Client: My target is a bacterial PepSY-like beta-lactamase inhibitor: MKKILFLALITVSIAATAATDPASDVSFTVLNNFTAKFLKAENVDWKVTPQFIRASFTLNGKEMNAFYDSYGDLTAVTSKMDYSKLPERAIKAISLKYPFPPYQLIDCIEYRSAENEVSYYVSLLTEQETIVLQISPAGNVSEFKRMSN

My starting design is an 85-residue minibinder: SNSDANRSIIEKLIDEFPELMLLFKKTIKLVLAADSEMEDEVEKFKEKLEEAGKDPDKMREAFEEFVEDLPEDLQKLVVEFVQSQ

Predicted starting complex, target first:
């Protein structure tokens, strides 16, 4: 039973990968809601899957993603952000456990849900591995993912 | 353009969250439609999903535990549903 279910879950993501011309598949509801919320968004690139609709764009010099459900409702927004804007407690904790060098900061992203739940993510690189950290608004740091290079 | 190839590892991990959540919402609906007495199992699953946060591996583990707790006929139903997605 566990092996059969595990295999079924591994194959779930295959259907979401088709490359298409995604702007023509985006519903008018999503397009209207997006334009109203993200006025002056630039370089908008859409991904449409059965599970979500995502706009990837630049606004006020920031790289962002907006996620919409099948009803056209915004569910989450991600924004690339400056590492220096993380909670100070998190910056201190990261500097102690993951000193630079040998760690190299690659990316820092804010995730915000429609319910205003906020998380921050930092990716760090060494010669051997990539580490993704998850940071709470209170500044608690946890290891989200670790991958060998 | 293949924007997925240019996305950061964080952005790729975040994309998995809505995929899994939609699958899980549909699965809960399917199970409760087939057997309304499964409400306790569904509530336990929802609690484990909250504990998993947005970690796709922990979310998949919670789902596997949920299915394991179902009667065998419902397990088959869910596996067939998941494979059709």
């Amino acid at each position: 039973m566990k092996k059969i279910l595990f295999l079924a879950l591994i194959t779930v993501s295959i259907a979401a990968t088709a490359a298409t011309d995604p702007a023509s598949d985006v519903s008018f509801t999503v397009l209207n809601n997006f334009t109203a919320k993200f006025l002056k968004a630039e370089n908008v690139d859409w991904k449409v899957t059965p599970q979500f609709i995502r706009a990837s764009f630049t606004l006020n010099g920031k790289e962002m993603n907006a996620f919409y459900d099948s009803y056209g409702d915004l569910t989450a927004v991600t924004s690339k952000m400056d590492y220096s804007k993380l909670p100070e407690r998190a910056i201190k904790a990261i500097s102690l456990k993951y000193p630079f060098p040998p760690y190299q900061l690659i990316d820092c992203i804010e995730y915000r849900s429609a319910e205003n739940e906020v998380s921050y993510y930092v990716s760090l690189l060494t010669e051997q591995e990539t580490i993704v950290l998850q940071i709470s608004p209170a500044g608690n740091v946890s290891e989200f993912k670790r991958m060998s290079n | 353009s293949n924007s997925d190839a240019n996305r950061s590892i964080i952005e790729k991990l975040i994309d998995e969250f809505p995929e899994l959540m939609l699958l899980f919402k549909k699965t809960i609906k399917l199970v409760l439609a087939a057997d309304s007495e499964m409400e306790d199992e569904v509530e336990k699953f929802k609690e484990k999903l909250e504990e998993a946060g947005k970690d796709p591996d922990k979310m998949r583990e919670a789902f596997e535990e949920f299915v394991e707790d179902l009667p065998e006929d419902l397990q088959k139903l869910v596996v067939e549903f998941v494979q059709s997605q």

Where does it sit?

Consultant: Its first helix lies across the target's strands, meeting Phe52, Phe67, Ile109, Tyr111, Val132 and Phe144. Charged target residues, including Lys47, Arg54 and Lys145, accompany this hydrophobic surface. The binder's third helix meets the target's N-terminal helix. All structures and outcomes here are computed, not measured.

Client: Taking that design as the reference, what does I9P do?

Consultant: It ranks lower. The binder's Ile9 rests against the target's Met147, and the proline variant cannot be placed reliably. Proline shortens the hydrophobic reach and constrains the backbone at the start of helix 1, and either effect could matter.

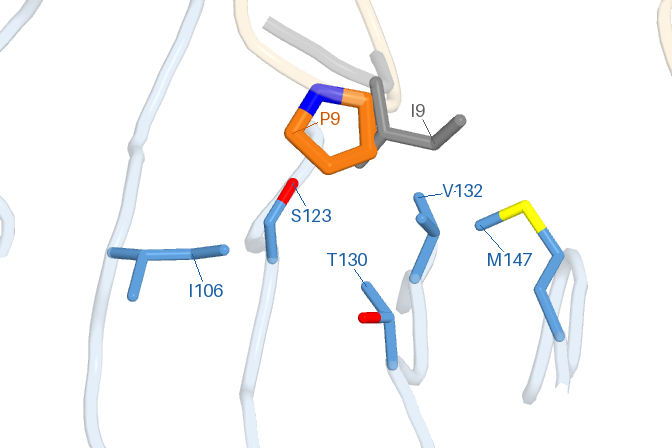
I9P is shown with the old side chain gray, the new one orange, and target residues including Val132 and Met147 blue. Here and below, any dashes link polar atoms that lie close in one sampled model; the discussion ignores those that don't recur across predictions.

Client: What about I14V?

Consultant: This trial ranks lower. The binder's Ile14 nestles among the target's Phe67, Thr78 and Tyr111, while valine leaves the docking uncertain. Valine is just one carbon smaller, which suggests that this spot needs to be well filled.

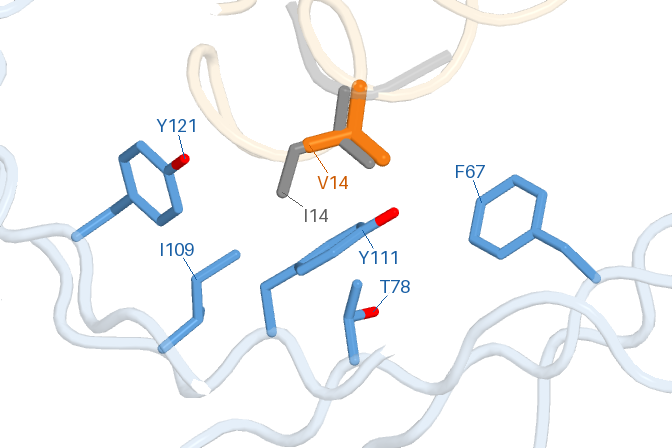
I14V is shown with the target's Phe67, Thr78 and Tyr111.

Client: And E11R?

Consultant: It ranks below the reference. The binder's Glu11 hydrogen-bonds to the target's Asn65 and touches Ile109. With arginine, no dependable arrangement emerges, perhaps because it cannot accept a hydrogen bond as glutamate does.

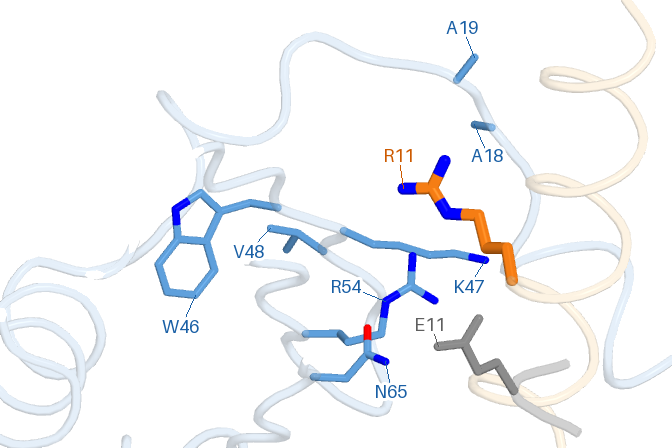
E11R is laid onto the earlier pose, near the target's Lys47, Arg54 and Asn65.

Client: How does D55K fare?

Consultant: It ranks higher and becomes the reference. The binder's Asp55 lies against the target's Phe144 and forms a salt bridge with Lys145. Lysine gives up that bridge, keeps Phe144, and hydrogen-bonds to the target's Gln134 and Ser142. The binder's Leu13 also gains the target's Val132, and its Pro56 gains Phe144. The longer side chain may let this loop settle more closely.

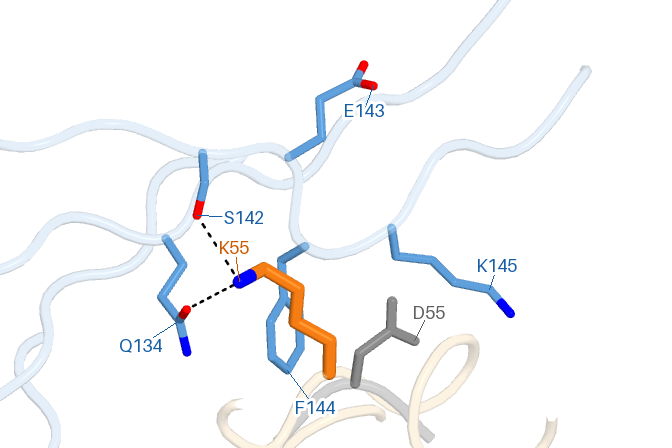
D55K is shown with the target's Gln134, Ser142, Phe144 and Lys145.

Client: With Lys55 in place, what about L13V/V79F?

Consultant: The pair ranks far lower. In the reference, the binder's Leu13 touches the target's Val132, Phe144 and Lys145, and its Val79 meets the target's Leu5. The variant has no trustworthy placement. A gap at 13 or crowding at 79 could be responsible.

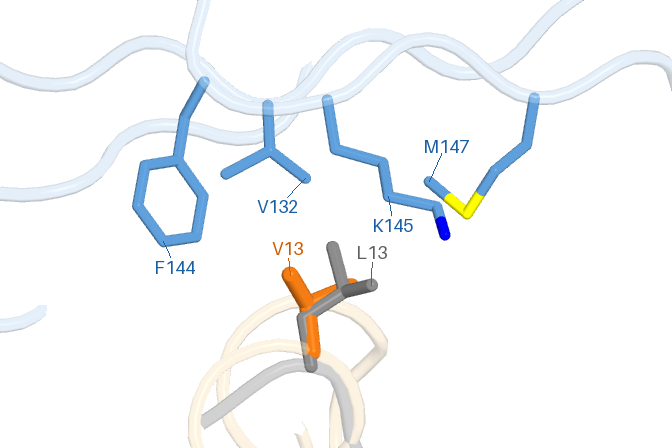
L13V is shown with the target's Val132, Phe144, Lys145 and Met147.

Client: What happens with P56W?

Consultant: The design ranks lower. Tryptophan touches the target's Phe144, as proline does, but the binder's Lys55 loses the target's Ser142 and Phe144, and its Asp57 loses a salt bridge to Lys145. The compact, rigid proline probably positions its neighbours.

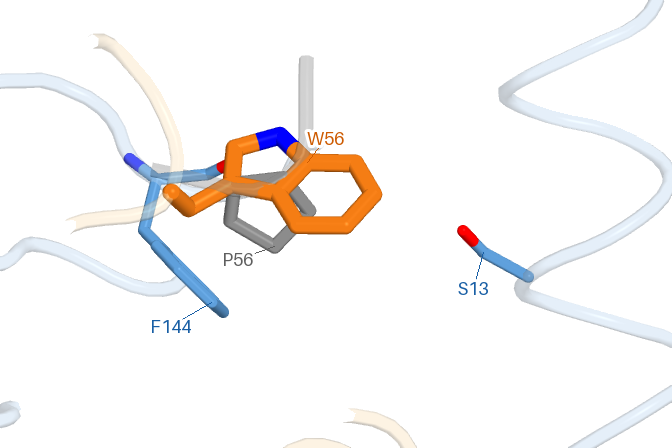
P56W is shown with the target's Ser13 and Phe144.

Client: And D4L?

Consultant: That ranks lower. The binder's Asp4 pairs with the target's positive Lys47 and Arg54, whereas leucine finds no lasting partner. The binder's Asp15 picks up Lys47 and its Val67 reaches the target's Phe6, but these gains apparently fail to replace the acid.

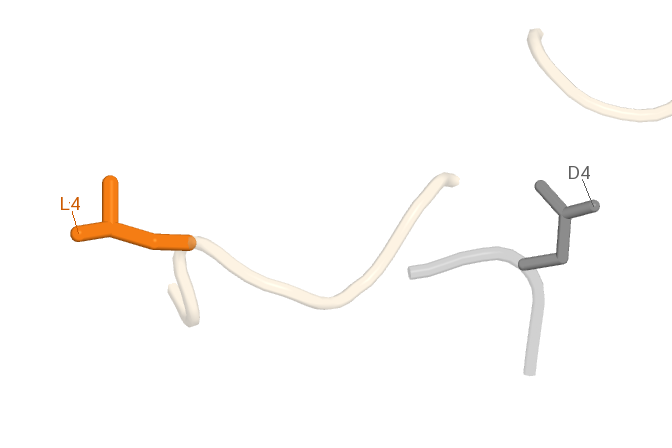
D4L is shown with the old binder laid onto the new pose and no target residue near enough to draw.

Client: How about D4S/D15Y?

Consultant: It ranks far lower. Both binder aspartates form salt bridges with the target's Arg54, with Asp4 also reaching Lys47 and Asp15 touching Phe52. The variant's position is unresolved. Stripping negative charge from beside this basic patch is a plausible cause, though tyrosine's bulk may contribute.

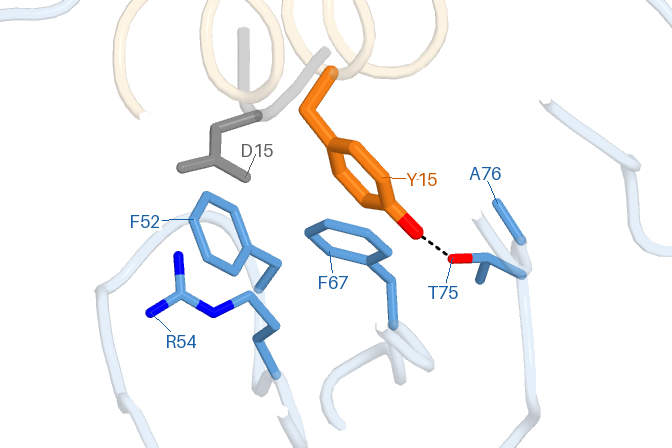
D15Y is shown with the target's Phe52, Arg54 and Phe67.

Client: What does K55Y/E64L give?

Consultant: A far lower rank. The binder's Lys55 hydrogen-bonds to the target's Gln134 and Ser142, and its Glu64 leans on the target's Phe6. Replacing these flexible, charged residues with more hydrophobic ones yields no convincing complex, and neither edit can be singled out.

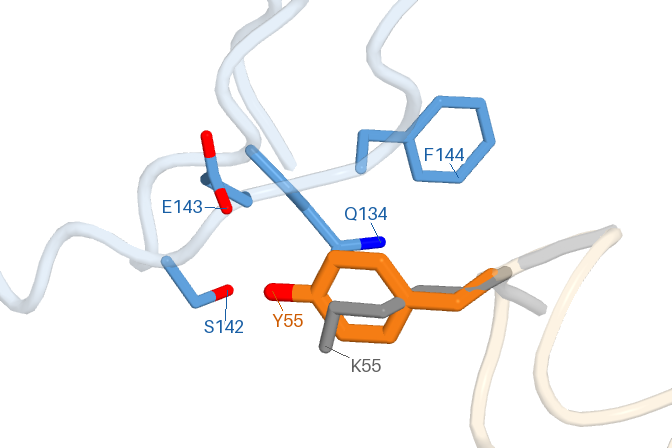
K55Y is laid onto the earlier pose, beside the target's Gln134, Ser142 and Phe144.

Client: And L22F?

Consultant: This one ranks higher and joins Lys55 in the reference. The binder's Leu22 touches the target's Gln51, and phenylalanine keeps that contact while extending to Pro50. Aromatic rings sit well against proline, so broader coverage of this target loop probably explains the gain.

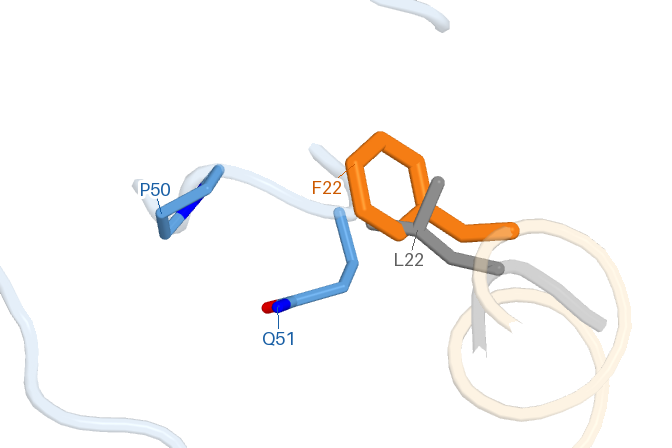
L22F is shown with the target's Pro50 and Gln51.

Client: How does S8V/F17Y compare?

Consultant: It ranks far below the reference. The binder's Ser8 hydrogen-bonds to the target's Asp107, while its Phe17 only grazes Tyr111. The variant cannot be docked with confidence. Valine removes a hydrogen-bonding hydroxyl and tyrosine adds one that may lack a partner, so either could be costly.

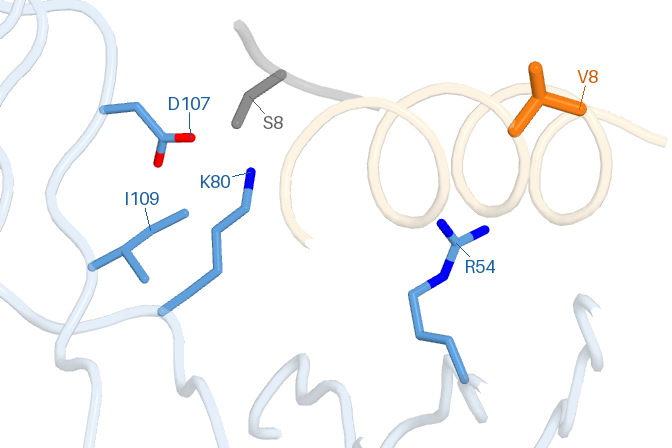
S8V is laid onto the earlier pose, near the target's Lys80, Asp107 and Ile109.

Client: What about K54R/E64A?

Consultant: Together they rank far lower. The binder's Lys54 just brushes the target's Tyr111, Gln134 and Phe144, and its Glu64 rests on the target's Lys3 and Phe6. Alanine could leave that helix less supported, but the variant has no reliable placement, and this trial alone cannot separate the edits.

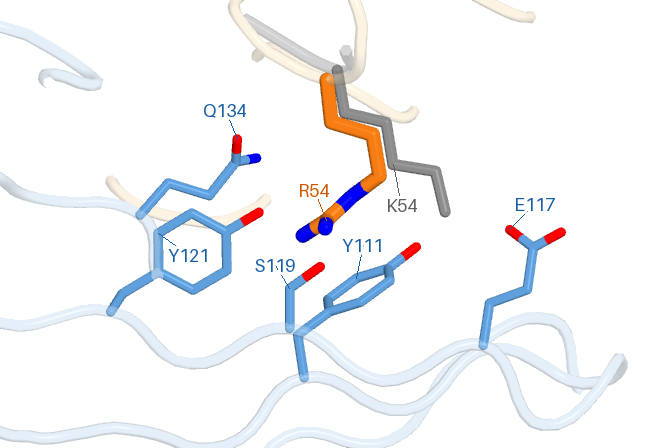
K54R is laid onto the earlier pose, near the target's Tyr111, Glu117 and Gln134.

Client: And S8N/R60V?

Consultant: That pair ranks far lower. The binder's Asn8 loses serine's hydrogen bond to the target's Asp107, while Val60 keeps arginine's contacts with the target's Leu7 and Ile10 and removes a like charge near Lys145. The binder shifts, and its Asp4 loses the bridges to the target's Lys47 and Arg54. New contacts, including the binder's Asp15 with Lys47, seem insufficient. Either edit could drive the shift.

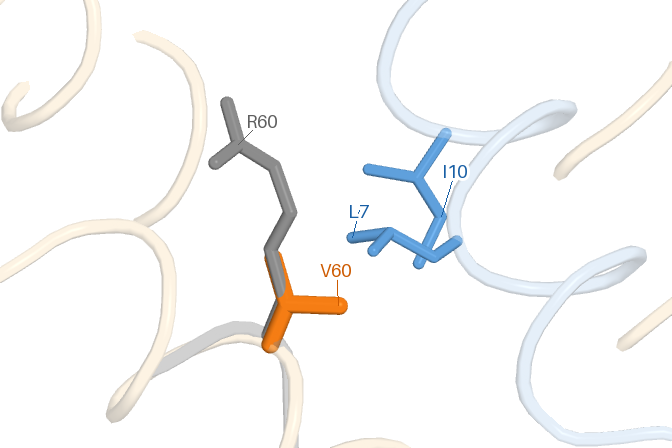
R60V is shown with the target's Leu7 and Ile10.

Client: What does K54R do alone?

Consultant: It ranks about level, so the reference keeps Lys54. Where lysine skims the surface, arginine lies against the target's Tyr111 and forms a salt bridge with Glu117, without evident benefit. This points to E64A as the damaging edit in the earlier pair, at least alongside arginine.

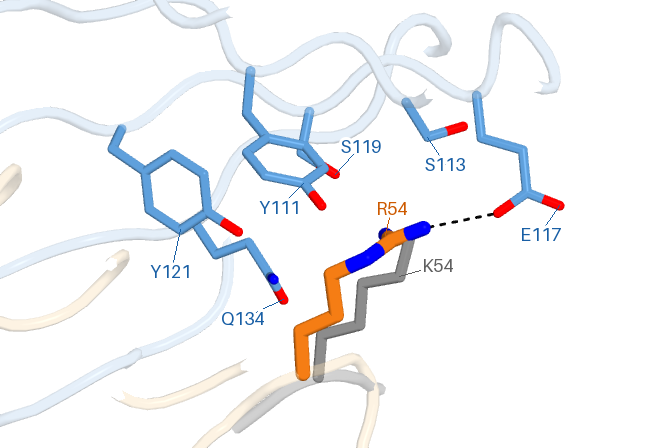
K54R is shown with the target's Tyr111, Glu117 and Tyr121.

Client: How about E19D?

Consultant: The design ranks far lower. The binder's Glu19 lies against the target's Phe52, and with aspartate the docking becomes uncertain. The charge is unchanged, so shorter reach or aspartate's weaker preference for helices is the likelier cause.

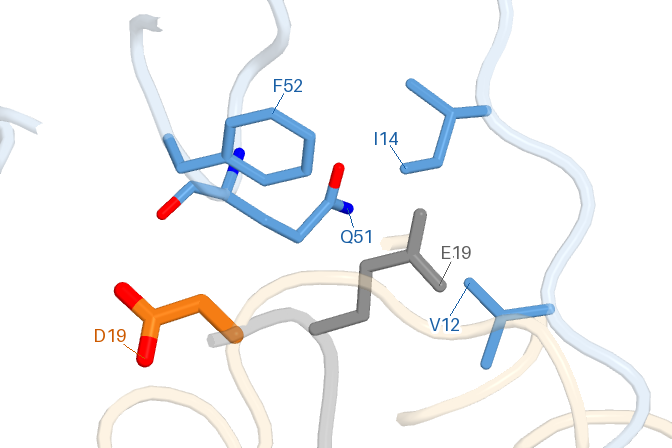
E19D is laid onto the earlier pose, near the target's Val12, Gln51 and Phe52.

Client: And F22Q/E64F?

Consultant: It ranks lower. The binder's Gln22 keeps the target's Gln51 but loses Pro50. Its Phe64 meets the target's Lys3 and Phe6, as glutamate does, and its Leu23 gains the target's Ile14. Losing the ring at 22 fits the L22F result, although Phe64 may share the blame.

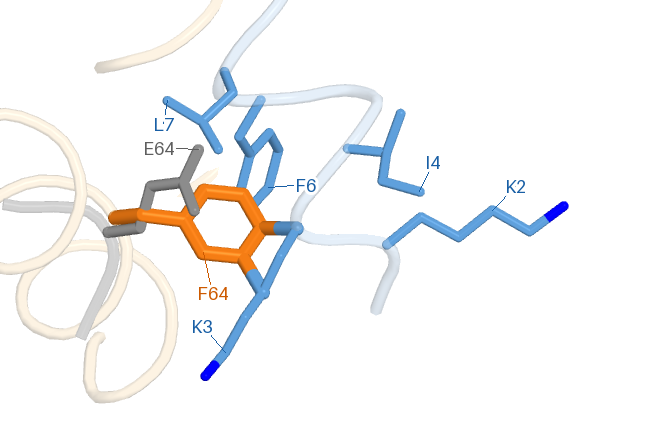
E64F is shown with the target's Lys3, Phe6 and Leu7.

Client: What happens with E19M?

Consultant: The rank is essentially unchanged, and Glu19 stays. Methionine preserves the contact with the target's Phe52, while the binder's Phe17 gains the target's Tyr111, Tyr121 and Phe144. Taken with E19D, this suggests that position 19 needs a long, helix-friendly side chain more than a charge.

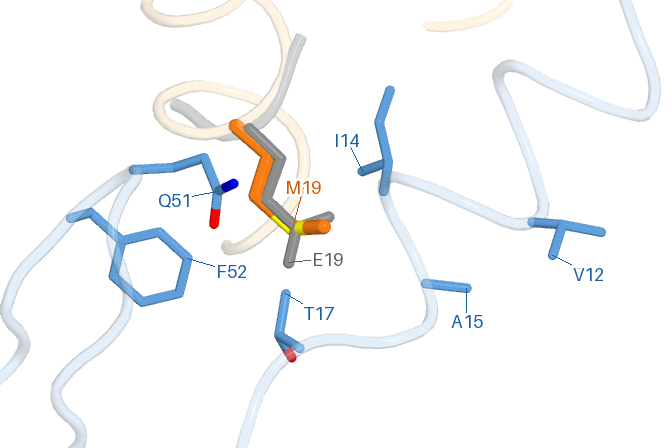
E19M is shown with the target's Val12, Gln51 and Phe52.

Client: How does P18M/K54R fare?

Consultant: It ranks far higher, and both edits enter the reference. The binder's Pro18 touches the target's Phe52, whereas methionine also reaches Phe67, Thr75, Ala76 and Tyr111. The binder's Arg54 replaces lysine's glancing contacts, lying on the target's Tyr111 and Phe144 and pairing with Glu117. The pose shifts: the binder's Ile9 and Phe17 gain hydrophobic contacts, while its Asp15, Phe22 and Lys55 lose the target's Phe52, Pro50 and Ser142, respectively.

Since K54R alone makes little difference, P18M appears decisive, possibly with arginine's help. Methionine probably fills a hydrophobic hollow, and it restores a backbone hydrogen-bond donor that may steady helix 1.

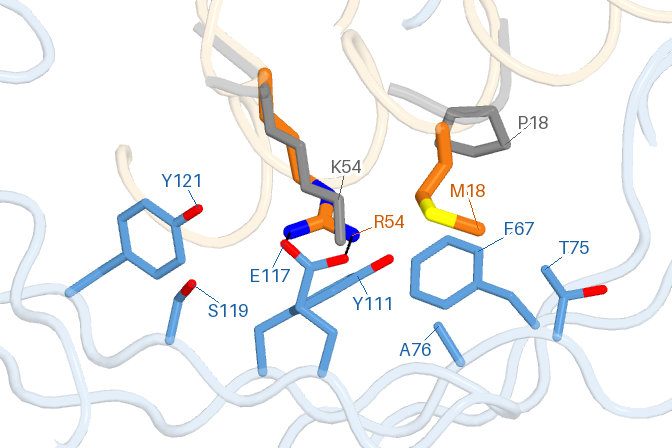
P18M/K54R is shown with the target's Phe67, Thr75, Ala76, Tyr111 and Glu117.

Client: And S1D?

Consultant: It ranks about the same and is not kept. The binder's Ser1 makes only faint contact with the target's Asp45, and aspartate holds no steady contact. This chain end probably contributes little.

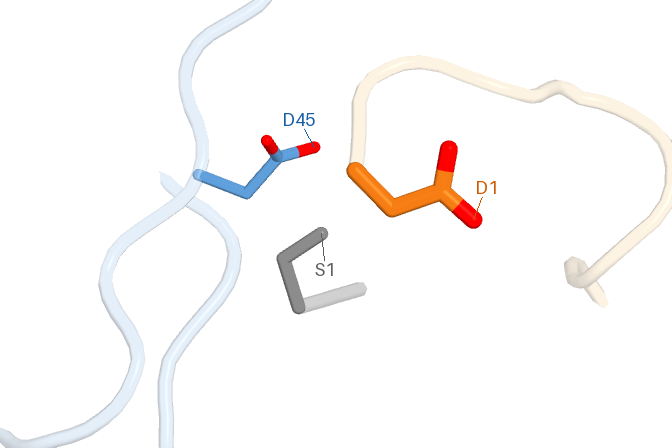
S1D is shown near the target's Asp45, with the old binder laid onto the new pose.

Client: Which design is best overall?

Consultant: The one carrying P18M/L22F/K54R/D55K ranks far higher than the start and has a confidently predicted interface: SNSDANRSIIEKLIDEFMELMFLFKKTIKLVLAADSEMEDEVEKFKEKLEEAGRKPDKMREAFEEFVEDLPEDLQKLVVEFVQSQ

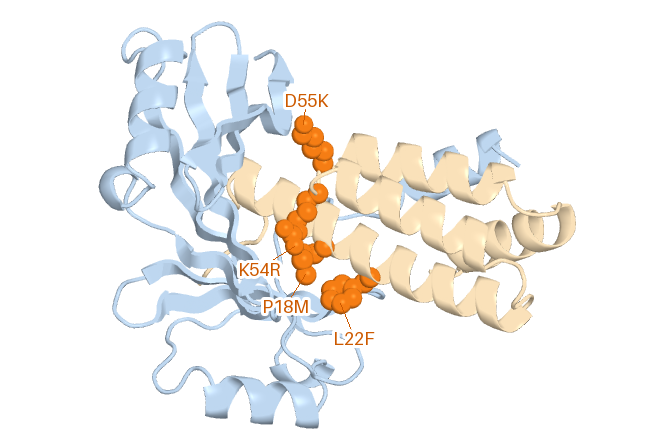
The whole final complex shows the target pale blue, the binder pale orange, and the side chains changed by P18M/L22F/K54R/D55K as orange spheres.

Client: So what does this target want from a binder?

Consultant: The predictions favor a helix that covers the target's strands with substantial hydrophobic side chains: the binder's Ile9, Ile10, Leu13, Ile14 and Met18, though Ile10 is supported by its contacts alone. Further along, they favor a long side chain at 19 against the target's Phe52 and an aromatic ring at 22 beside its Gln51 loop.

Around that core, they favor matching polar groups: acids at binder positions 4 and 15 for the target's Arg54, serine at 8 for its Asp107, and glutamate at 11 for its Asn65. Near the target's Phe144, they favor lysine at 55 and compact proline at 56, with arginine accepted at 54.

They disfavor shortening the side chains at 14 and 19, proline at 9 or 18, tryptophan's bulk at 56, and removing the acids that face the basic patch. Keeping the binder's Glu64 also looks prudent, although that evidence comes from paired edits.